Nanobody design against a deaminase-like composite domain

The target is an aminodeoxyfutalosine deaminase/imidazolonepropionase-like composite domain-containing protein.

Target sequence: MRTIHAGTLLRTTPDAEPRPGQGVLVSGDRVEAVGPLDELTGAYPQVRVRHWAGTLGPALVHDGPLPAAPTPRERVHALFRLGVAAVPAARLTDPDLRAAALRSHVAVPATPAPRVLTVGVRADLAVFAPDGTCLATVVAGRLLHRTT

Starting nanobody (VHH), numbered sequentially along the chain: QVQLVETGGGLVQPGGSLRLSCTASGFTISDLGMRWVRQAPGKGLEWLSGIRSKSGTTTYADSVKGRFTISRDNAKNTLYLQMNSLQPDDTAVYFCAADPGDSPGVLKSLWGIRYWGQGTQVTVSS

All structures and binding outcomes here are computer predictions, not measurements.

1. What does the swap L32H do in the binder's CDR1? Prediction: computed binding goes up, and this design becomes the reference, on which the next swaps are made. Neither leucine nor the more polar histidine keeps a steady contact with the target, so the contacts do not explain the gain.

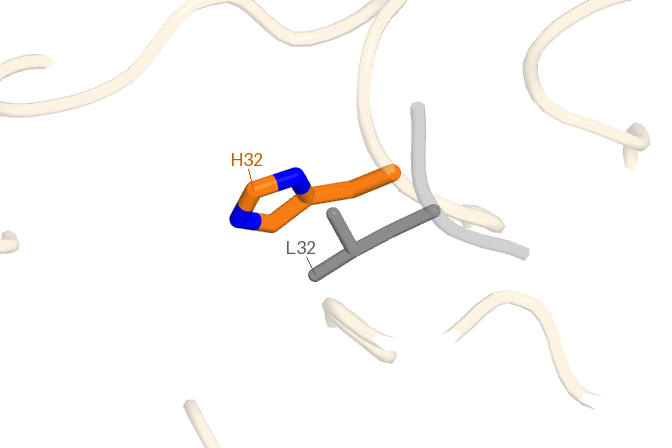
L32H, with the old side chain gray and the new one orange; target residues, blue in close-ups, are too distant to be drawn here. Throughout, dashed lines are the polar contacts of just the one model drawn; the text follows the consensus of the predictions, so the two can differ.

2. What follows from S103T and W111Q in CDR3? Prediction: the effect is positive, and both swaps join the reference. Ser103 only grazes the target, whereas Thr103 hydrogen-bonds to the backbone of target Pro14. The smaller Gln111 keeps tryptophan's contacts with target Leu60 and Phe128 but comes away from Arg11. Either the new bond or the reduced bulk could be responsible.

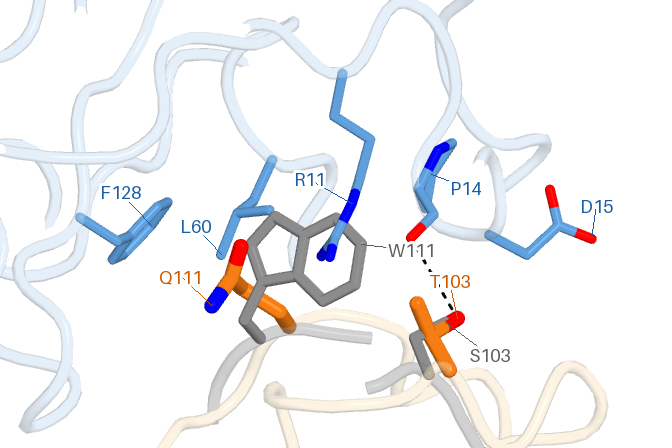
W111Q and S103T beside target Arg11, Pro14, Asp15, Leu60 and Phe128.

3. How does CDR3 take V106I, S109G and L110F together? Prediction: modelled affinity increases, and all three are carried forward. The longer Ile106 rests against target Arg11, which valine hardly reaches, and binder Pro104 gains contact with target Glu17. Gly109 largely lets go of target Gly132, while Phe110 takes over leucine's place against the target's helical Leu82. Fuller nonpolar packing may help, but no single swap can be credited.

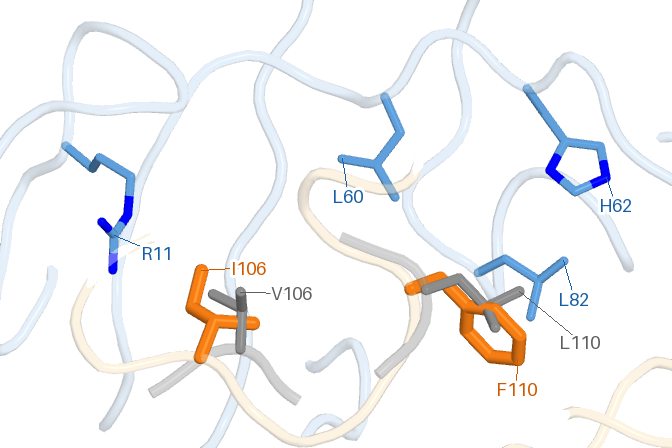
L110F and V106I with target Arg11, Leu60, His62 and Leu82.

4. What happens with P104G and Q111W? Prediction: computed binding goes down sharply, and the reference stays. Pro104 makes a backbone hydrogen bond to target Arg11 and lies against Glu17; glycine does neither. Trp111 adds a contact with Arg11 as binder Ile106 loses its own. A looser loop, or competition from the large ring, could account for the drop.

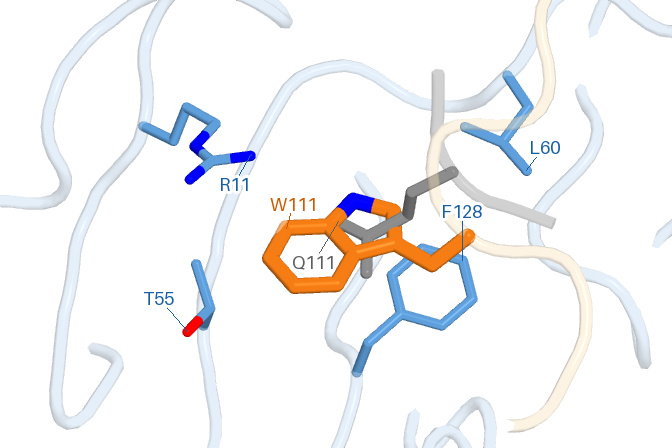
Q111W among target Arg11, Thr55, Leu60 and Phe128.

5. And if T103G accompanies P104G and Q111W? Prediction: this is a far poorer predicted binder than the reference. The two glycines give up the hydrogen bonds to target Pro14 and Arg11, and binder Ile106 again leaves Arg11. Trp111 spreads over target Arg11, Thr55 and Phe128, but that broader contact apparently cannot make up for a more flexible, less anchored loop.

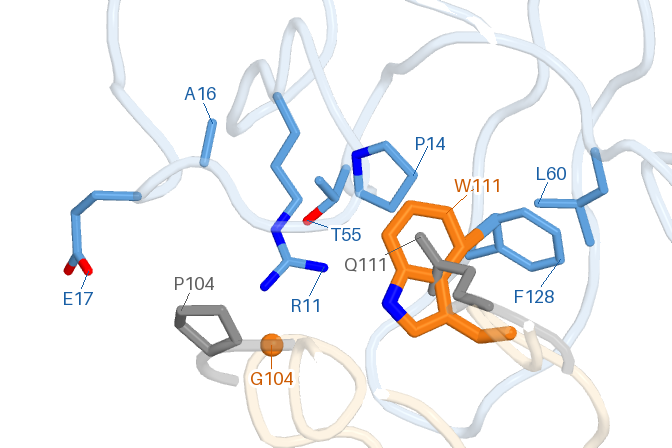
Q111W and P104G near target Arg11, Pro14, Glu17, Thr55 and Phe128.

6. What does T103R do alone? Prediction: it is tolerated, with computed binding about level, and the reference keeps threonine. Arg103 preserves the hydrogen bond to the target's Pro14 backbone and leans on Pro14 instead of Arg11, suggesting that the bond matters more than side-chain size. Binder Pro104 loses target Glu17 in this step, so that contact looks dispensable.

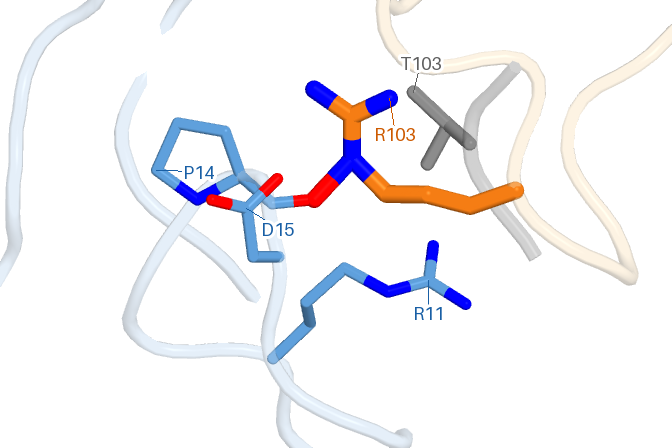
T103R next to target Arg11, Pro14 and Asp15.

7. How does R114M fare, near the end of CDR3? Prediction: modelled affinity decreases steeply, so arginine stays. Binder Arg114 lies against target Pro114. Methionine keeps that contact and adds target Pro14 and Leu60, while binder Pro104 parts from target Glu17, as in step 6. These contacts do not explain so large a fall; arginine's charge or polarity may contribute something that extra nonpolar packing cannot replace.

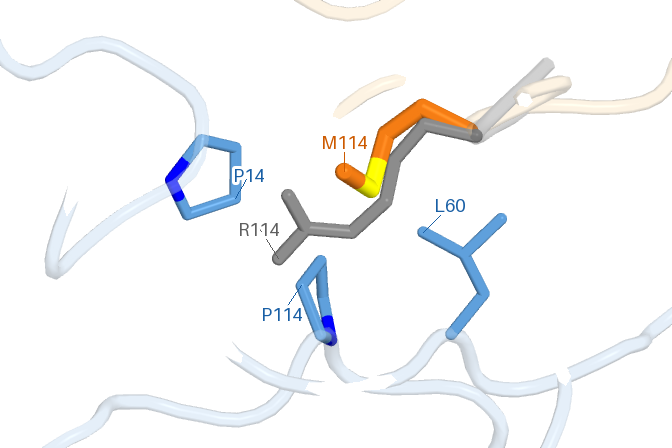
R114M with target Pro14, Leu60 and Pro114, the old binder laid onto the new pose.

8. What comes of pairing K108Q with Q111W? Prediction: the effect is strongly negative. Gln108 still meets target Asp131 but lacks lysine's positive charge beside that acid. Trp111 covers target Arg11, Thr55 and Phe128, while binder Ile106 and Pro104 lose Arg11 and Glu17 respectively. Lost charge attraction and crowding around Arg11 are both plausible causes.

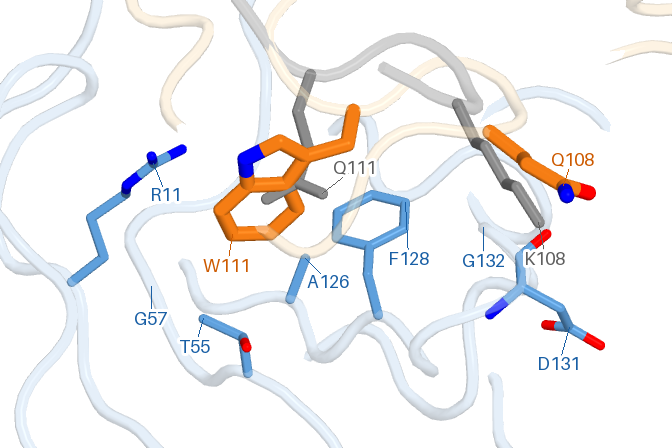
Q111W and K108Q with target residues including Arg11, Thr55, Phe128 and Asp131.

9. What if G101K and T103E bring two charges into CDR3? Prediction: computed binding goes far down. In the reference, Gly101 just brushes target Asp15, and Thr103 engages target Arg11 and Pro14. The variant cannot be placed on the target with confidence, so its contacts are unknown and offer no explanation.

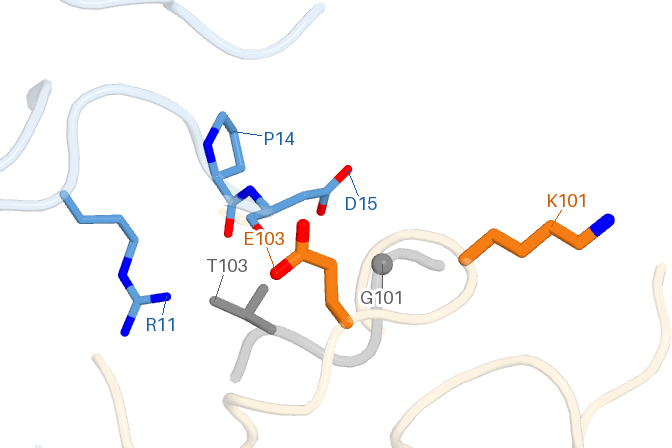
T103E and G101K near target Arg11, Pro14 and Asp15, the variant laid onto the earlier design's pose.

10. Where do P104E and Q111I lead? Prediction: the pair is expected to be severely damaging. Ile111 meets target Phe128 as glutamine does, but Glu104 holds no steady contact, forfeiting proline's links to target Arg11 and Glu17. The pose shifts, and binder Ile106 comes off Arg11. As with glycine at 104, the loop may miss proline's rigidity.

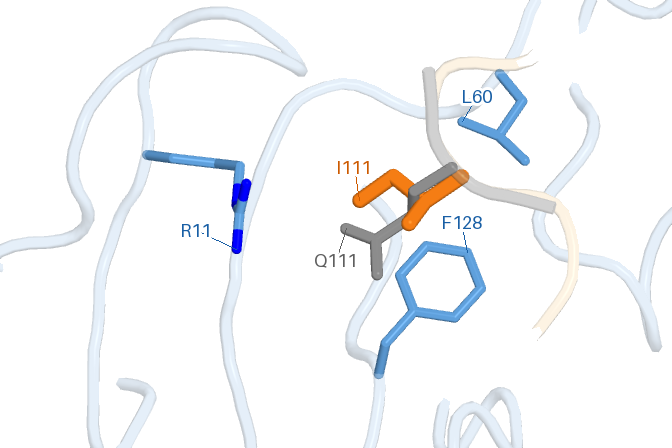
Q111I beside target Arg11, Leu60 and Phe128.

11. What about I106Q with F110I? Prediction: the result is a much poorer predicted binder. Ile110 stays on target Leu82, but the pose changes and Gln106 meets target Gly132 instead of Arg11. Binder Gln111 picks up target Leu82, Thr133 and a hydrogen bond to the Cys134 backbone. Meanwhile binder Pro104 loses both its partners, and framework Lys43 loses its backbone bond to target Ala68. The new contacts seem a poor trade for the old.

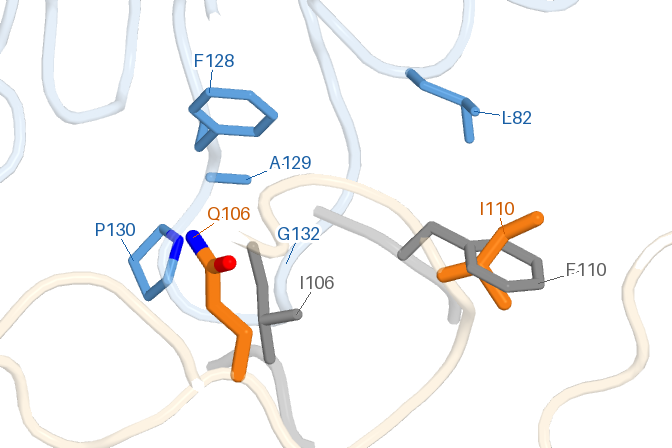
I106Q and F110I with target Leu82, Phe128, Pro130 and Gly132, the old binder laid onto the new pose.

12. How do T103I, Q111W and I113V combine? Prediction: modelled affinity decreases. Ile103 has no hydroxyl for the bond to target Pro14 and only skims the surface. Trp111 once more reaches target Arg11 while binder Ile106 withdraws from it. Binder position 113 has no steady contact either way, so the visible changes involve the other two swaps.

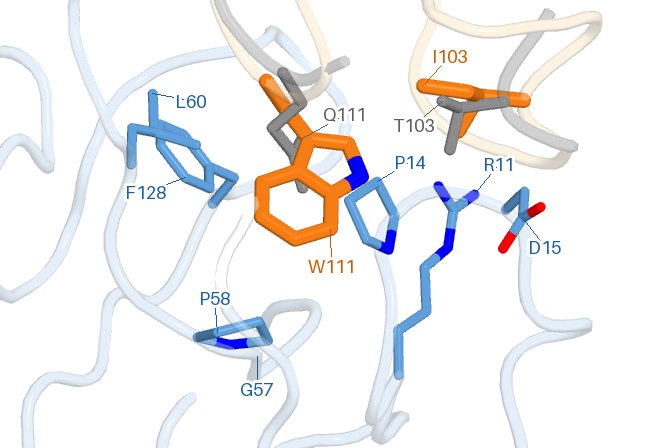
Q111W and T103I with target residues including Arg11, Pro14, Leu60 and Phe128.

13. What is the effect of I106E with Q111I? Prediction: computed binding is essentially unchanged, and the reference stands. Glu106 sits by target Pro130 instead of Arg11, while Ile111 touches target Arg11, Leu60 and Phe128, and binder Pro104 gains target Ala16. The gains may offset the loss, so Ile106 is replaceable in at least this combination.

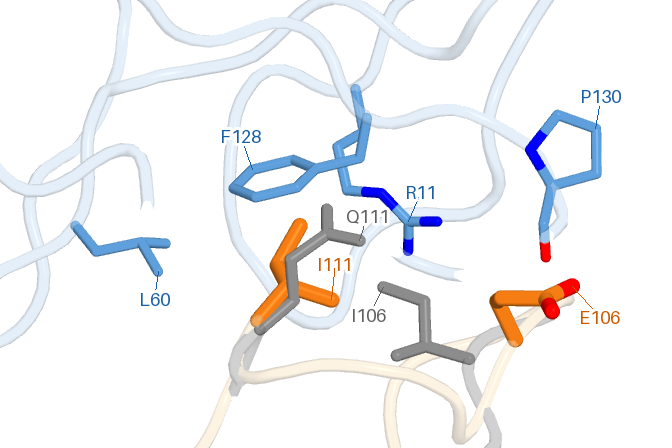
Q111I and I106E among target Arg11, Leu60, Phe128 and Pro130.

14. What do K108T and Q111L bring? Prediction: the effect is negative and large. Thr108 stays against target Asp131 and adds hydrogen bonds to the backbone of Asp131 and Gly132. Leu111 keeps target Phe128, but binder Ile106 loses target Arg11. The extra bonds evidently fall short. As in step 8, lysine's charge is gone, though neither step tests that alone.

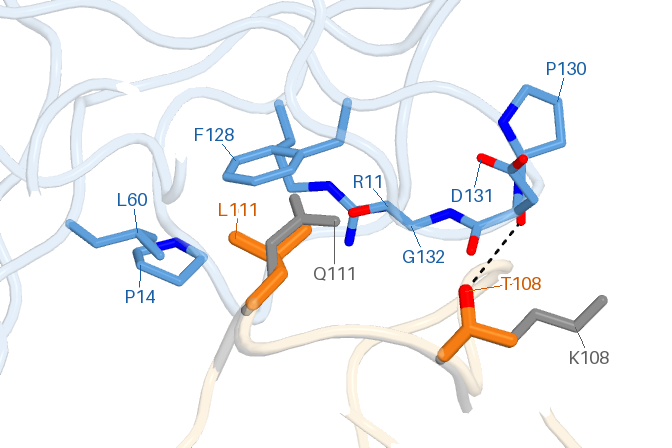
K108T and Q111L with target residues including Arg11, Phe128, Asp131 and Gly132.

15. How does the binder respond to T103L, K108L and F110I? Prediction: computed binding goes down heavily. Leu108 and Ile110 retain their respective target partners, Asp131 and Leu82, while Leu103 loses the bond to target Pro14 and makes only glancing contact. A hydroxyl, a charge and an aromatic ring disappear at once, and any of them could matter.

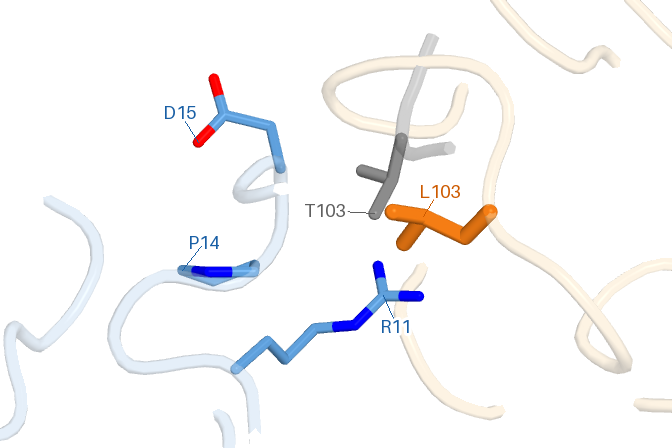
T103L beside target Arg11, Pro14 and Asp15.

16. What if T103F and P104W set two aromatic residues side by side? Prediction: this is expected to be highly damaging. Phe103 settles against target Asp15, and Trp104 merely brushes target Arg11, Phe128 and Pro130. The hydrogen bonds to Pro14 and Arg11 vanish, as does binder Ile106's contact with Arg11. The rings probably cannot reproduce the loop's close fit.

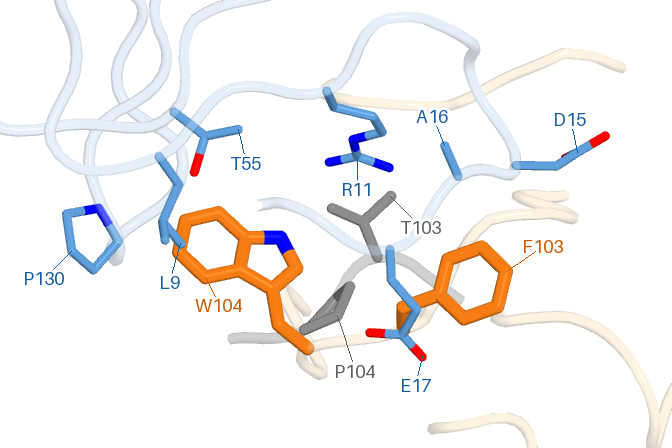
P104W and T103F near target Arg11, Asp15, Glu17 and Pro130, the old binder laid onto the new pose.

17. What results from T103V with Q111I? Prediction: modelled affinity decreases. Valine has nearly threonine's shape but no hydroxyl, and it loses the bond to target Pro14 and most contact with Arg11. Ile111 remains on target Phe128, and binder Pro104 leaves target Glu17. Since Q111I is tolerated in step 13, the missing hydroxyl is a reasonable suspect, though it is not isolated.

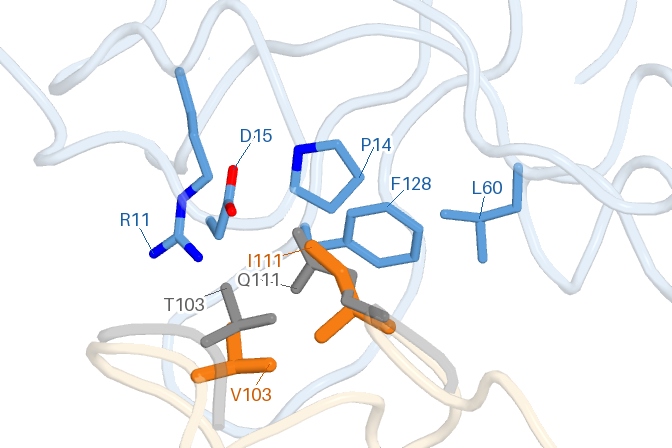
Q111I and T103V with target Arg11, Pro14, Asp15, Leu60 and Phe128.

The best design overall is the reference from step 3, carrying L32H, S103T, V106I, S109G, L110F and W111Q. It is a far better predicted binder than the start, and its interface is modelled with confidence.

Final sequence: QVQLVETGGGLVQPGGSLRLSCTASGFTISDHGMRWVRQAPGKGLEWLSGIRSKSGTTTYADSVKGRFTISRDNAKNTLYLQMNSLQPDDTAVYFCAADPGDTPGILKGFQGIRYWGQGTQVTVSS

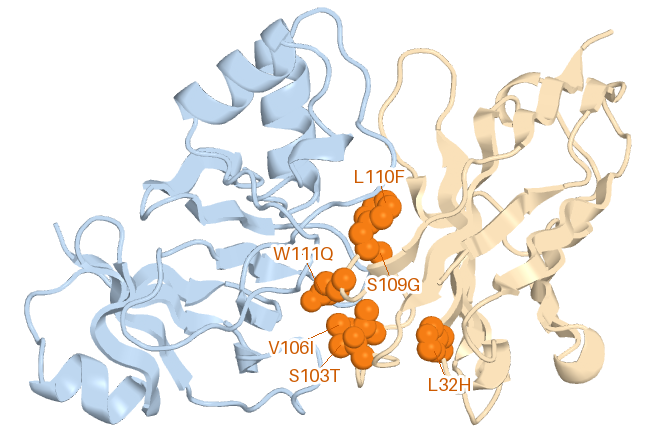
The final complex, with the target pale blue, the binder pale orange and side chains that differ from the start as orange spheres.

So what does this target want from a binder? The predictions favor a framework seated on the target loop from His62 to Ala68. Binder Leu45, Phe95 and Trp116 supply nonpolar surface around target Pro65, while binder Gln39 and Lys43 bond to the target backbone. No swap tests these positions.

In CDR3, the predictions favor a hydrogen-bond donor at 103 for the target's Pro14 backbone, and proline at 104 bonding through its backbone to target Arg11. They also favor Arg114 against target Pro114 and, on evidence from combined swaps only, Lys108 beside target Asp131 and Phe110 on target Leu82. Binder Ile106 on Arg11 pairs well with a medium-sized Gln111 on target Phe128, although Glu106 with Ile111 does about as well.

The predictions argue against tryptophan at 111, nonpolar residues at 103, replacing Pro104, and removing the positive charge at 108 or 114; of these, only R114M is tested alone. Added contacts do not by themselves raise computed binding, particularly when the loop's hold around target Arg11 and Pro14 loosens in exchange.